Researcher: The starting design is an 87-residue minibinder against Hcp, the type VI secretion system tube protein from Burkholderiales.

Target: MAVDIHIKIDTIPGQSEHKGFEGQIQVENFSWAMNQVTNFGSATGGGAGKVNLGDLTFTHYVDKATPKLMIACCTGAHLKDAVLTCRKAGGESGVDFFKITLTDVIVSSVSPAGSNGGDTPIEAISLAFAEYKVEFQEQDNKGAKKGGPVIAGFNVQKNAKTA

Starting design: DEYERIINLVVDRAEADVQKQYLRRGLRIVVRNFKQGFKWDKNTARWIAKRVLYNAPDSPEIKGFFARLLKEQGFDFEKVYEEVKNE

Predicted complex (target, then binder):
């Protein structure tokens, strides 16, 4: 089943008309990485427990959000939150099976690209954040929700769990 | 200069490199915008107060510095600080 991905960014509307995502930014792809730094055999010896946490990156076709994303990046706007939602078929209206919530967000980069004679320009966006929360919703063999969501959150500024 | 010195004082309070990177990027933006005459919104004022609360709650120097900047931007640092502290 195809996954439908949207992101809602505080004060920056997109132009999606998908039911339940009206006015959000339709995401073409996203990526996000975190890893634990390990310093086995290092002369300093101290690095265990540090998390290397990348910005969340996504691409979208240039839309009405683009000018505001560009201004937010240039001005360094501090946005309250951003919520990325992944939906797939399930029940009557689809299930939001994966959700990432970012808090205290900065648009750290905006990279539009286009080609003469090509498709609508696509742009890559990077978001820095002070806190994240992820939610996963399990589905049964008919695609309906199975149980409550599995939730975990982390505050990057405090290096501490929040959920 | 004085802005960069204060930024370094705040960043040096953080323990992890990811915390330091986030702080430095955010504080440099805030300071750059202040120096250029850009007006901060409430989210920016709250963001600053959170960073002071989380990293330097015991520093009169850092608090005093940002209290002066917030005042010039039309915010009451103590009010904003207490609001974020009680959340």
């Amino acid at each position: 089943m195809a996954v439908d991905i949207h992101i809602k960014i505080d004060t920056i509307p997109g132009q999606s008309e998908h039911k339940g995502f009206e006015g959000q930014i339709q995401v073409e792809n996203f990526s996000w990485a975190m890893n634990q730094v390990t310093n086995f055999g290092s002369a300093t010896g101290g690095g265990a427990g540090k998390v290397n946490l990348g910005d969340l990156t996504f691409t979208h076709y240039v839309d009405k959000a683009t000018p505001k994303l560009m201004i937010a990046c240039c001005t360094g706007a501090h946005l309250k939150d951003a919520v990325l939602t992944c939906r797939k078929a399930g029940g009557e209206s689809g299930v939001d099976f994966f959700k990432i919530t970012l808090t205290d967000v900065i648009v750290s980069s905006v990279s539009p690209a286009g080609s003469n004679g090509g498709d609508t320009p696509i742009e890559a966006i990077s978001l820095a954040f002070a806190e994240y929360k992820v939610e996963f919703q399990e589905q049964d063999n008919k695609g309906a929700k199975k149980g409550g969501p599995v939730i975990a959150g982390f505050n990057v500024q405090k290096n501490a769990k929040t959920a | 200069d004085e802005y960069e010195r204060i930024i370094n004082l705040v960043v040096d309070r953080a323990e992890a490199d990811v915390q330091k990177q986030y702080l430095r990027r955010g504080l440099r933006i805030v300071v750059r915008n202040f120096k250029q005459g850009f007006k901060w919104d409430k989210n920016t004022a709250r963001w600053i107060a959170k960073r002071v609360l989380y990293n330097a709650p015991d520093s009169p120097e850092i608090k005093g510095f940002f209290a002066r900047l917030l005042k010039e931007q039309g915010f009451d640092f103590e009010k904003v600080y207490e609001e974020v502290k009680n959340e």

How does it sit?

Modeller: Every structure and binding effect here is predicted; none of these binders has been made or tested. On binder helix 2, V18, Q19, Y22 and L23 gather around the target's V156–Q157 loop, while D17 and R25 form salt bridges with target K50 and D55. From helix 3, W47 lies against target H78 and D104, binder K50 and R51 pair with that same aspartate, and Y54 rests on target K158. Each variant is compared with the template, the best design so far, and its edits are kept only if it scores higher.

Researcher: What happens with Y22W and F38E?

Modeller: Y22 hydrogen-bonds to the target's D104 backbone and lies against its A128, F129, A130 and Q157. F38, in a binder loop, has no consistent contact. The pair is predicted to weaken binding greatly, leaving no reliable placement. Tryptophan may be too bulky here, but the new charge could also matter.

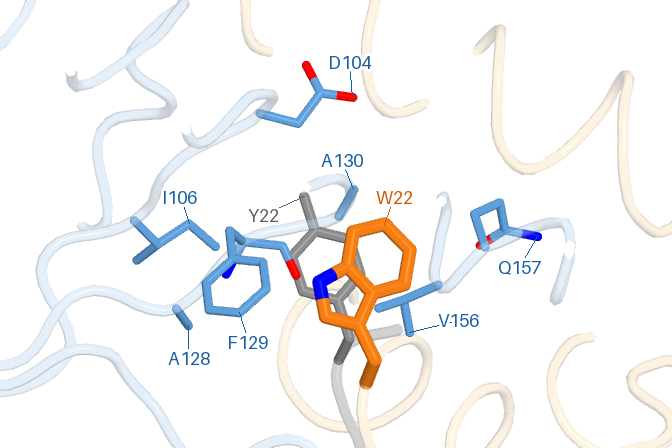
Y22W near target D104, F129, A130 and Q157, with the old side chain gray, the new one orange and target residues blue. Here and below, any dashes link polar atoms that lie close in one sampled model; the text counts only contacts that most of the models share.

Researcher: And V18P, in helix 2?

Modeller: The valine touches target L53 and V156. This variant scores above the template and replaces it. Proline only grazes target V51 and L53, so the contacts don't explain the gain.

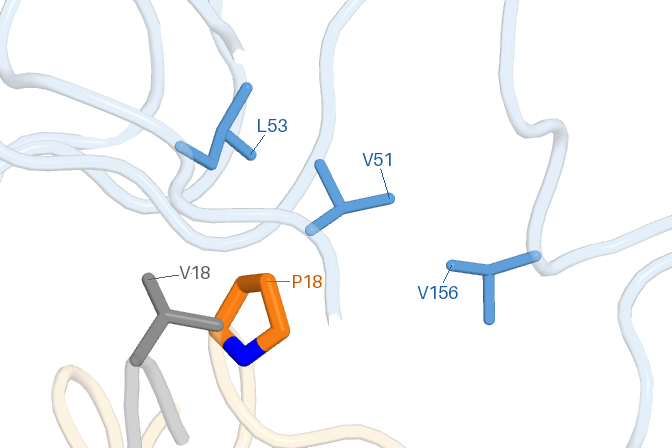
V18P beside target V51, L53 and V156.

Researcher: What about D41N with R51S?

Modeller: Loop residue D41 has no steady partner, while R51 pairs with target D104. Together the edits are predicted to strengthen binding, and both carry forward. N41 hydrogen-bonds to the target's H78 backbone, and S51 to target Q157. The binder shifts: Q19, Y22 and N43 gain contact with target N159, V156 and H78, respectively, while Y22 loses target A128 and its D104 bond, and I29 leaves target G76. The new seating may suit the surface better, though neither edit can be credited alone.

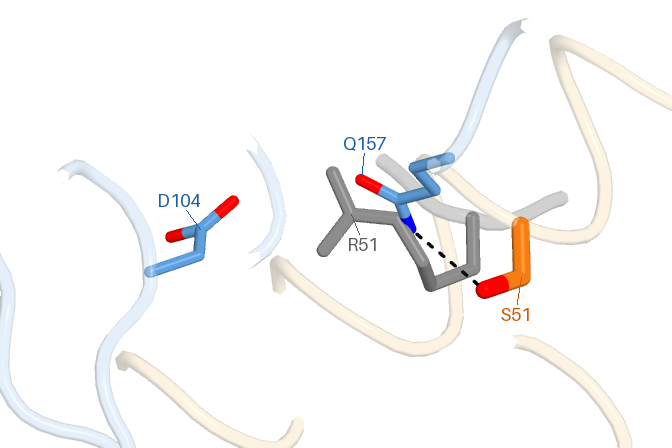
R51S with target D104 and Q157.

Researcher: How do Q19M and Y22E fare?

Modeller: Q19 bonds to the target's Q157 backbone and touches its N159; Y22 now covers target F129, A130, V156 and Q157. Predicted affinity is far lower, and no dependable pose emerges. Burying a carboxylate on this largely nonpolar patch is probably costly, and methionine lacks glutamine's hydrogen-bonding amide.

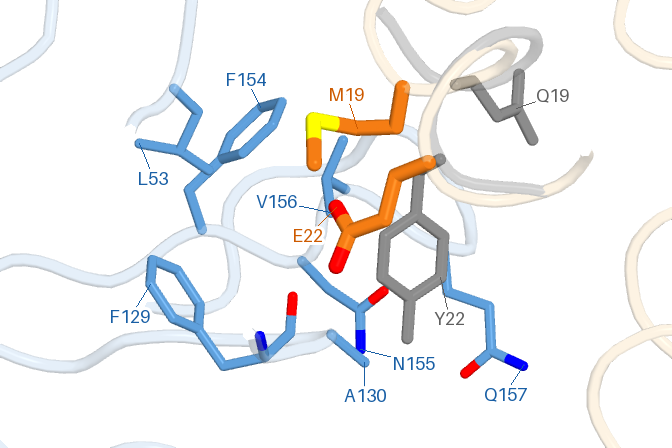
Y22E and Q19M laid onto the earlier design's pose, near target F129, A130, V156 and Q157.

Researcher: And Y22A by itself?

Modeller: That removes the ring from the same patch, between target F129 and V156. The variant is much less likely to bind, by the model, and has no clear placement. A methyl group presumably cannot fill the space that tyrosine occupies.

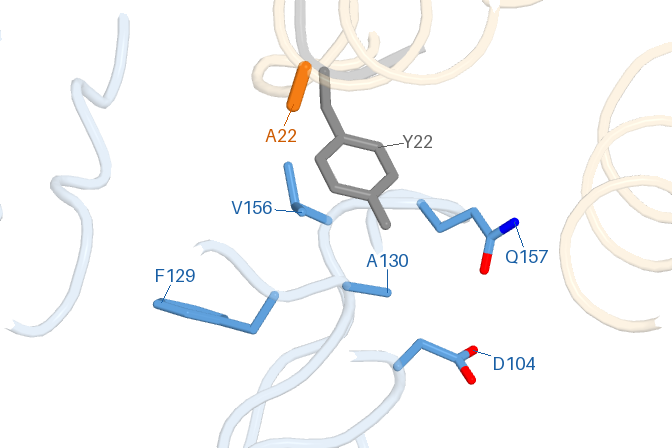
Y22A laid onto the earlier design's pose, by target F129, A130, V156 and Q157.

Researcher: What does T44Y do?

Modeller: T44, in helix 3, touches and hydrogen-bonds to target H78. The edit is predicted to impair binding severely. Tyrosine reaches target A77 and H78 but loses the hydrogen bond, which suggests that a small, well-placed hydroxyl is worth more here than extra surface.

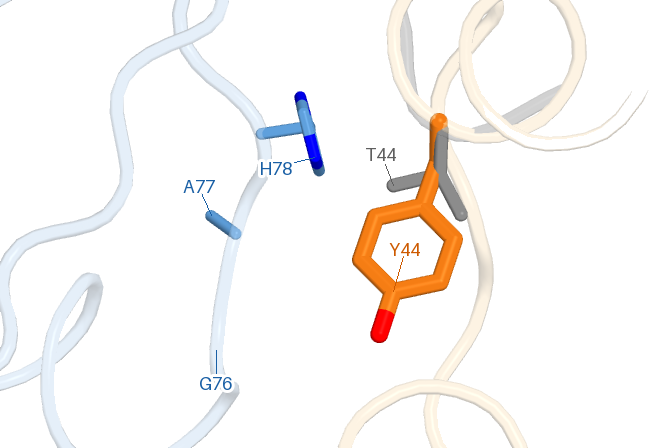
T44Y beside target G76, A77 and H78.

Researcher: What about Y22K?

Modeller: This replaces the ring lying on target F129, A130, V156 and Q157. It scores far below the template, without a trustworthy pose. A flexible, charged chain seems a poor substitute for a flat aromatic face.

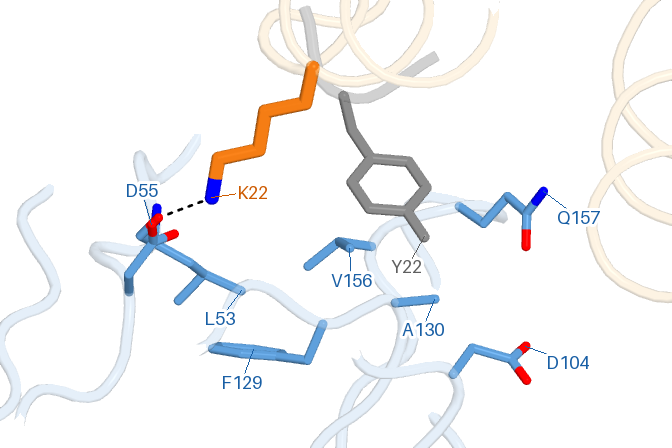
Y22K among target D55, D104, F129, A130 and V156.

Researcher: And Y54M, on helix 3?

Modeller: Y54 leans on target Q157 and K158. With methionine, predicted affinity is much lower, and the binder's position becomes uncertain. The tyrosine probably gives those long side chains a broad surface that methionine cannot.

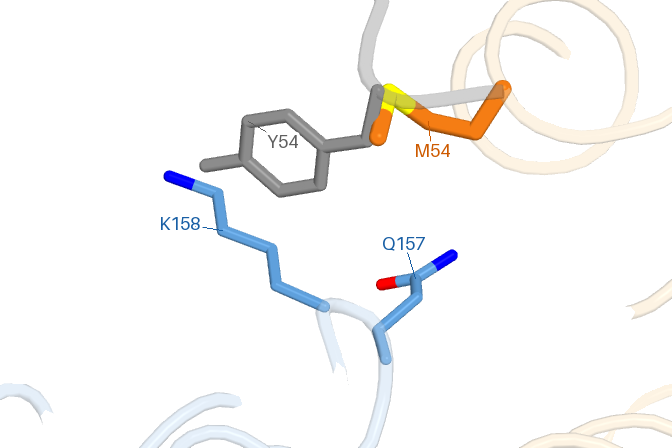
Y54M next to target Q157 and K158.

Researcher: How does the binder's K50R compare?

Modeller: That helix 3 lysine forms a salt bridge with target D104. The edit is predicted to weaken binding. Arginine keeps the bridge, so the contacts offer no explanation; its wider head group may fit less comfortably.

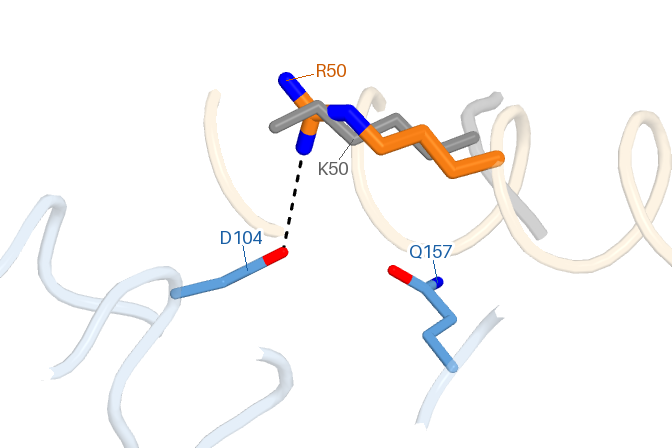
Binder K50R with target D104 and Q157.

Researcher: What of Q19W with R25F?

Modeller: Both sit in helix 2, Q19 bonding to the target's Q157 backbone and R25 pairing with target D55. The variant scores far below the template and cannot be placed with confidence. Aromatic rings are unlikely to reproduce those polar links, though either edit could be responsible.

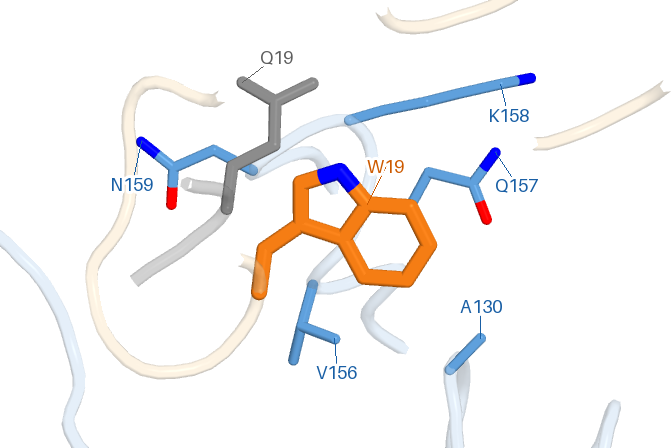
Q19W near target V156, Q157, K158 and N159.

Researcher: And N43A with Y54G?

Modeller: N43, in helix 3, hydrogen-bonds to the target's H78 backbone, and Y54 covers target Q157 and K158. The model makes binding much less likely, with no settled pose. Both side chains lose their contacting groups, and glycine may also loosen the helix; the effects can't be separated.

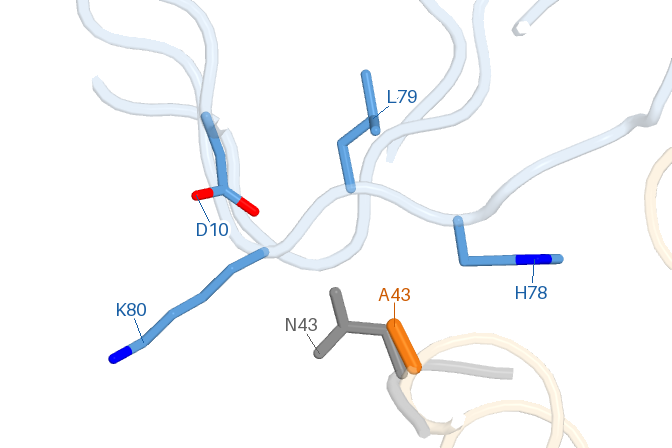
N43A by target D10, H78, L79 and K80.

Researcher: What happens with L23F and N43L?

Modeller: L23, in helix 2, just brushes target Q157, while N43 lies against target H78 and bonds to its backbone. These edits are predicted to impair binding heavily, and no convincing arrangement appears. Leucine's side chain cannot make that bond, but crowding by phenylalanine is also possible.

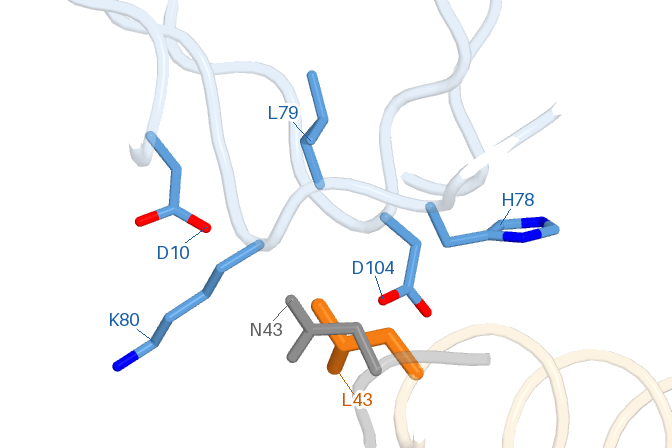
N43L near target H78, L79, K80 and D104.

Researcher: What about P18V, which restores the starting residue?

Modeller: The proline currently rests on target V51. Predicted affinity is higher with valine, so this becomes the template. V18 touches target V51 and V156, although binder D17 loses its salt bridge to target K50. Proline was favored before D41N and R51S shifted the pose, so the preference here probably depends on how the binder sits.

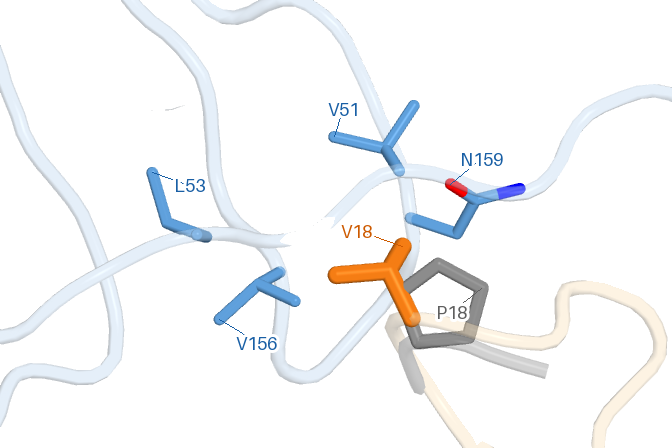
P18V among target V51, L53, V156 and N159.

Researcher: And V18I with N55K?

Modeller: V18 contacts target V51 and V156; N55, in helix 3, hardly reaches target Q157. The pair scores far below the template. Both new residues keep those contacts, and binder D17 regains its bridge to target K50, so the contacts leave this drop unexplained.

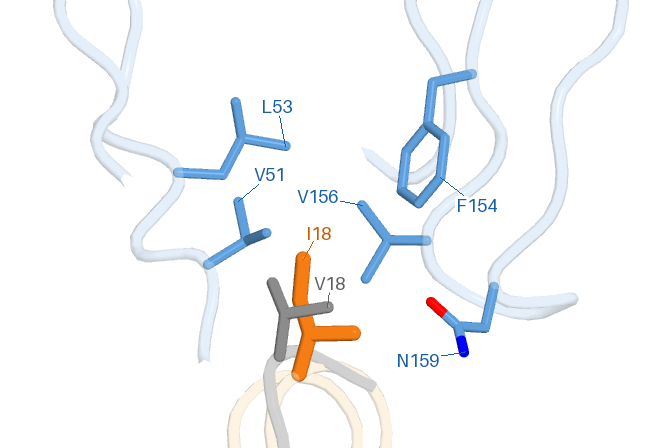
V18I beside target V51, L53, F154 and V156.

Researcher: How do Y22F and S51N do?

Modeller: Y22 lies across target F129, A130, V156 and Q157, and S51 hydrogen-bonds to that glutamine. The combination is predicted to weaken binding sharply. F22 loses target F129, N51 only skims target Q157, and binder W47 loses both its packing and its backbone hydrogen bond to Q157. The missing tyrosine hydroxyl, the larger residue at 51, or both may disturb the fit.

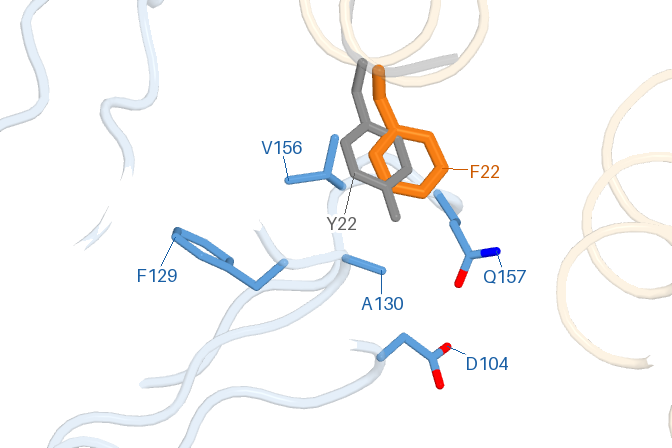
Y22F with target D104, F129, A130, V156 and Q157.

Researcher: What about S51L with Y54H?

Modeller: S51 bonds to target Q157, and Y54 spans target Q157 and K158. Predicted affinity is far lower. L51 scarcely meets Q157, and H54 keeps only K158. Binder W47 again loses its hold on Q157, and Y22 leaves target F129. As W47 suffers in both variants that enlarge S51, crowding is a plausible contributor.

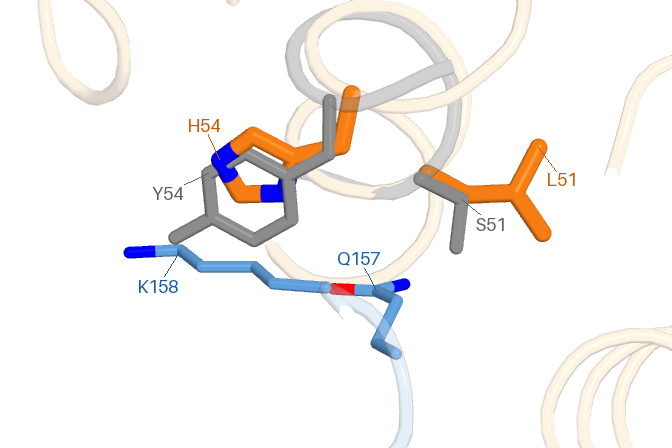
Y54H and S51L beside target Q157 and K158.

Researcher: And Y54H alone?

Modeller: Here only the tyrosine on target Q157 and K158 changes. The variant is much less likely to bind, by the model. Histidine still touches both, but V18 loses target V156 and W47 stops packing against target Q157. The smaller, more polar ring may support the whole interface less well. This edit suffices for a large predicted loss, so the cost of S51L itself remains unknown.

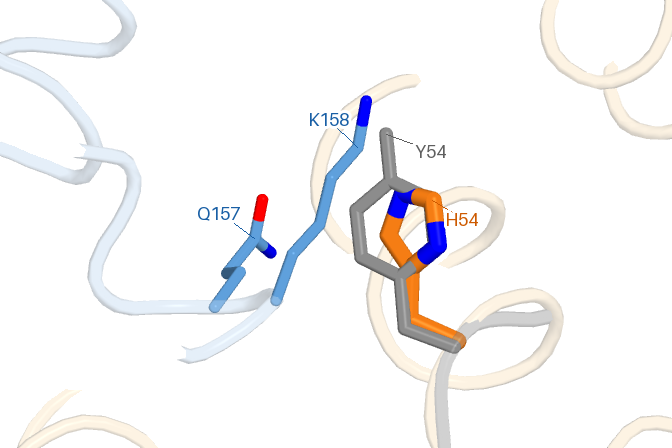
Y54H against target Q157 and K158.

Researcher: Which design is best overall?

Modeller: The one carrying D41N and R51S, with valine back at position 18. It scores far above the start, and its interface is confidently predicted.

Final design: DEYERIINLVVDRAEADVQKQYLRRGLRIVVRNFKQGFKWNKNTARWIAKSVLYNAPDSPEIKGFFARLLKEQGFDFEKVYEEVKNE

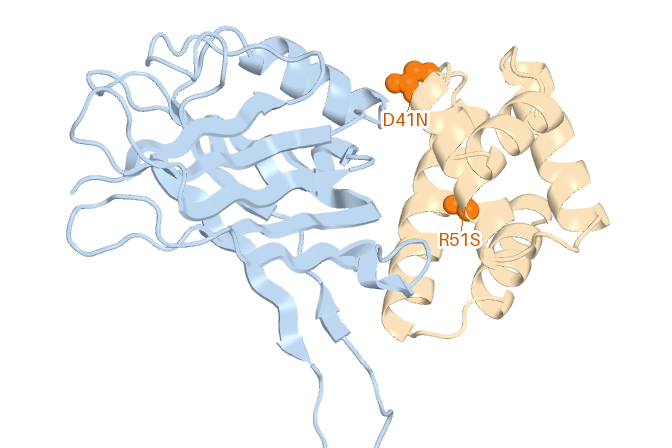
The final complex, with the target pale blue, the binder pale orange and side chains that differ from the start as orange spheres.

Researcher: What does this target want from a binder?

Modeller: The predictions favor enclosing the target's V156–K158 loop. Tyrosines at binder positions 22 and 54 have the clearest support, since every lone replacement tried is heavily penalized. Around them, Q19, a small S51 and the W47 backbone hydrogen-bond to target Q157, while a compact nonpolar residue at 18 meets target V51.

At target H78, they favor short hydrogen-bonding side chains: binder N41, N43 and T44, though only T44 was varied alone. Positive charges at binder positions 25 and 50 match target D55 and D104, with lysine preferred over arginine at 50.

They argue against charge or truncation at 22, methionine or histidine at 54, and a bulky ring at 44. More tentatively, because the evidence comes from paired edits, they disfavor enlarging S51 or trading the polar contacts at 19, 25 and 43 for hydrophobic side chains.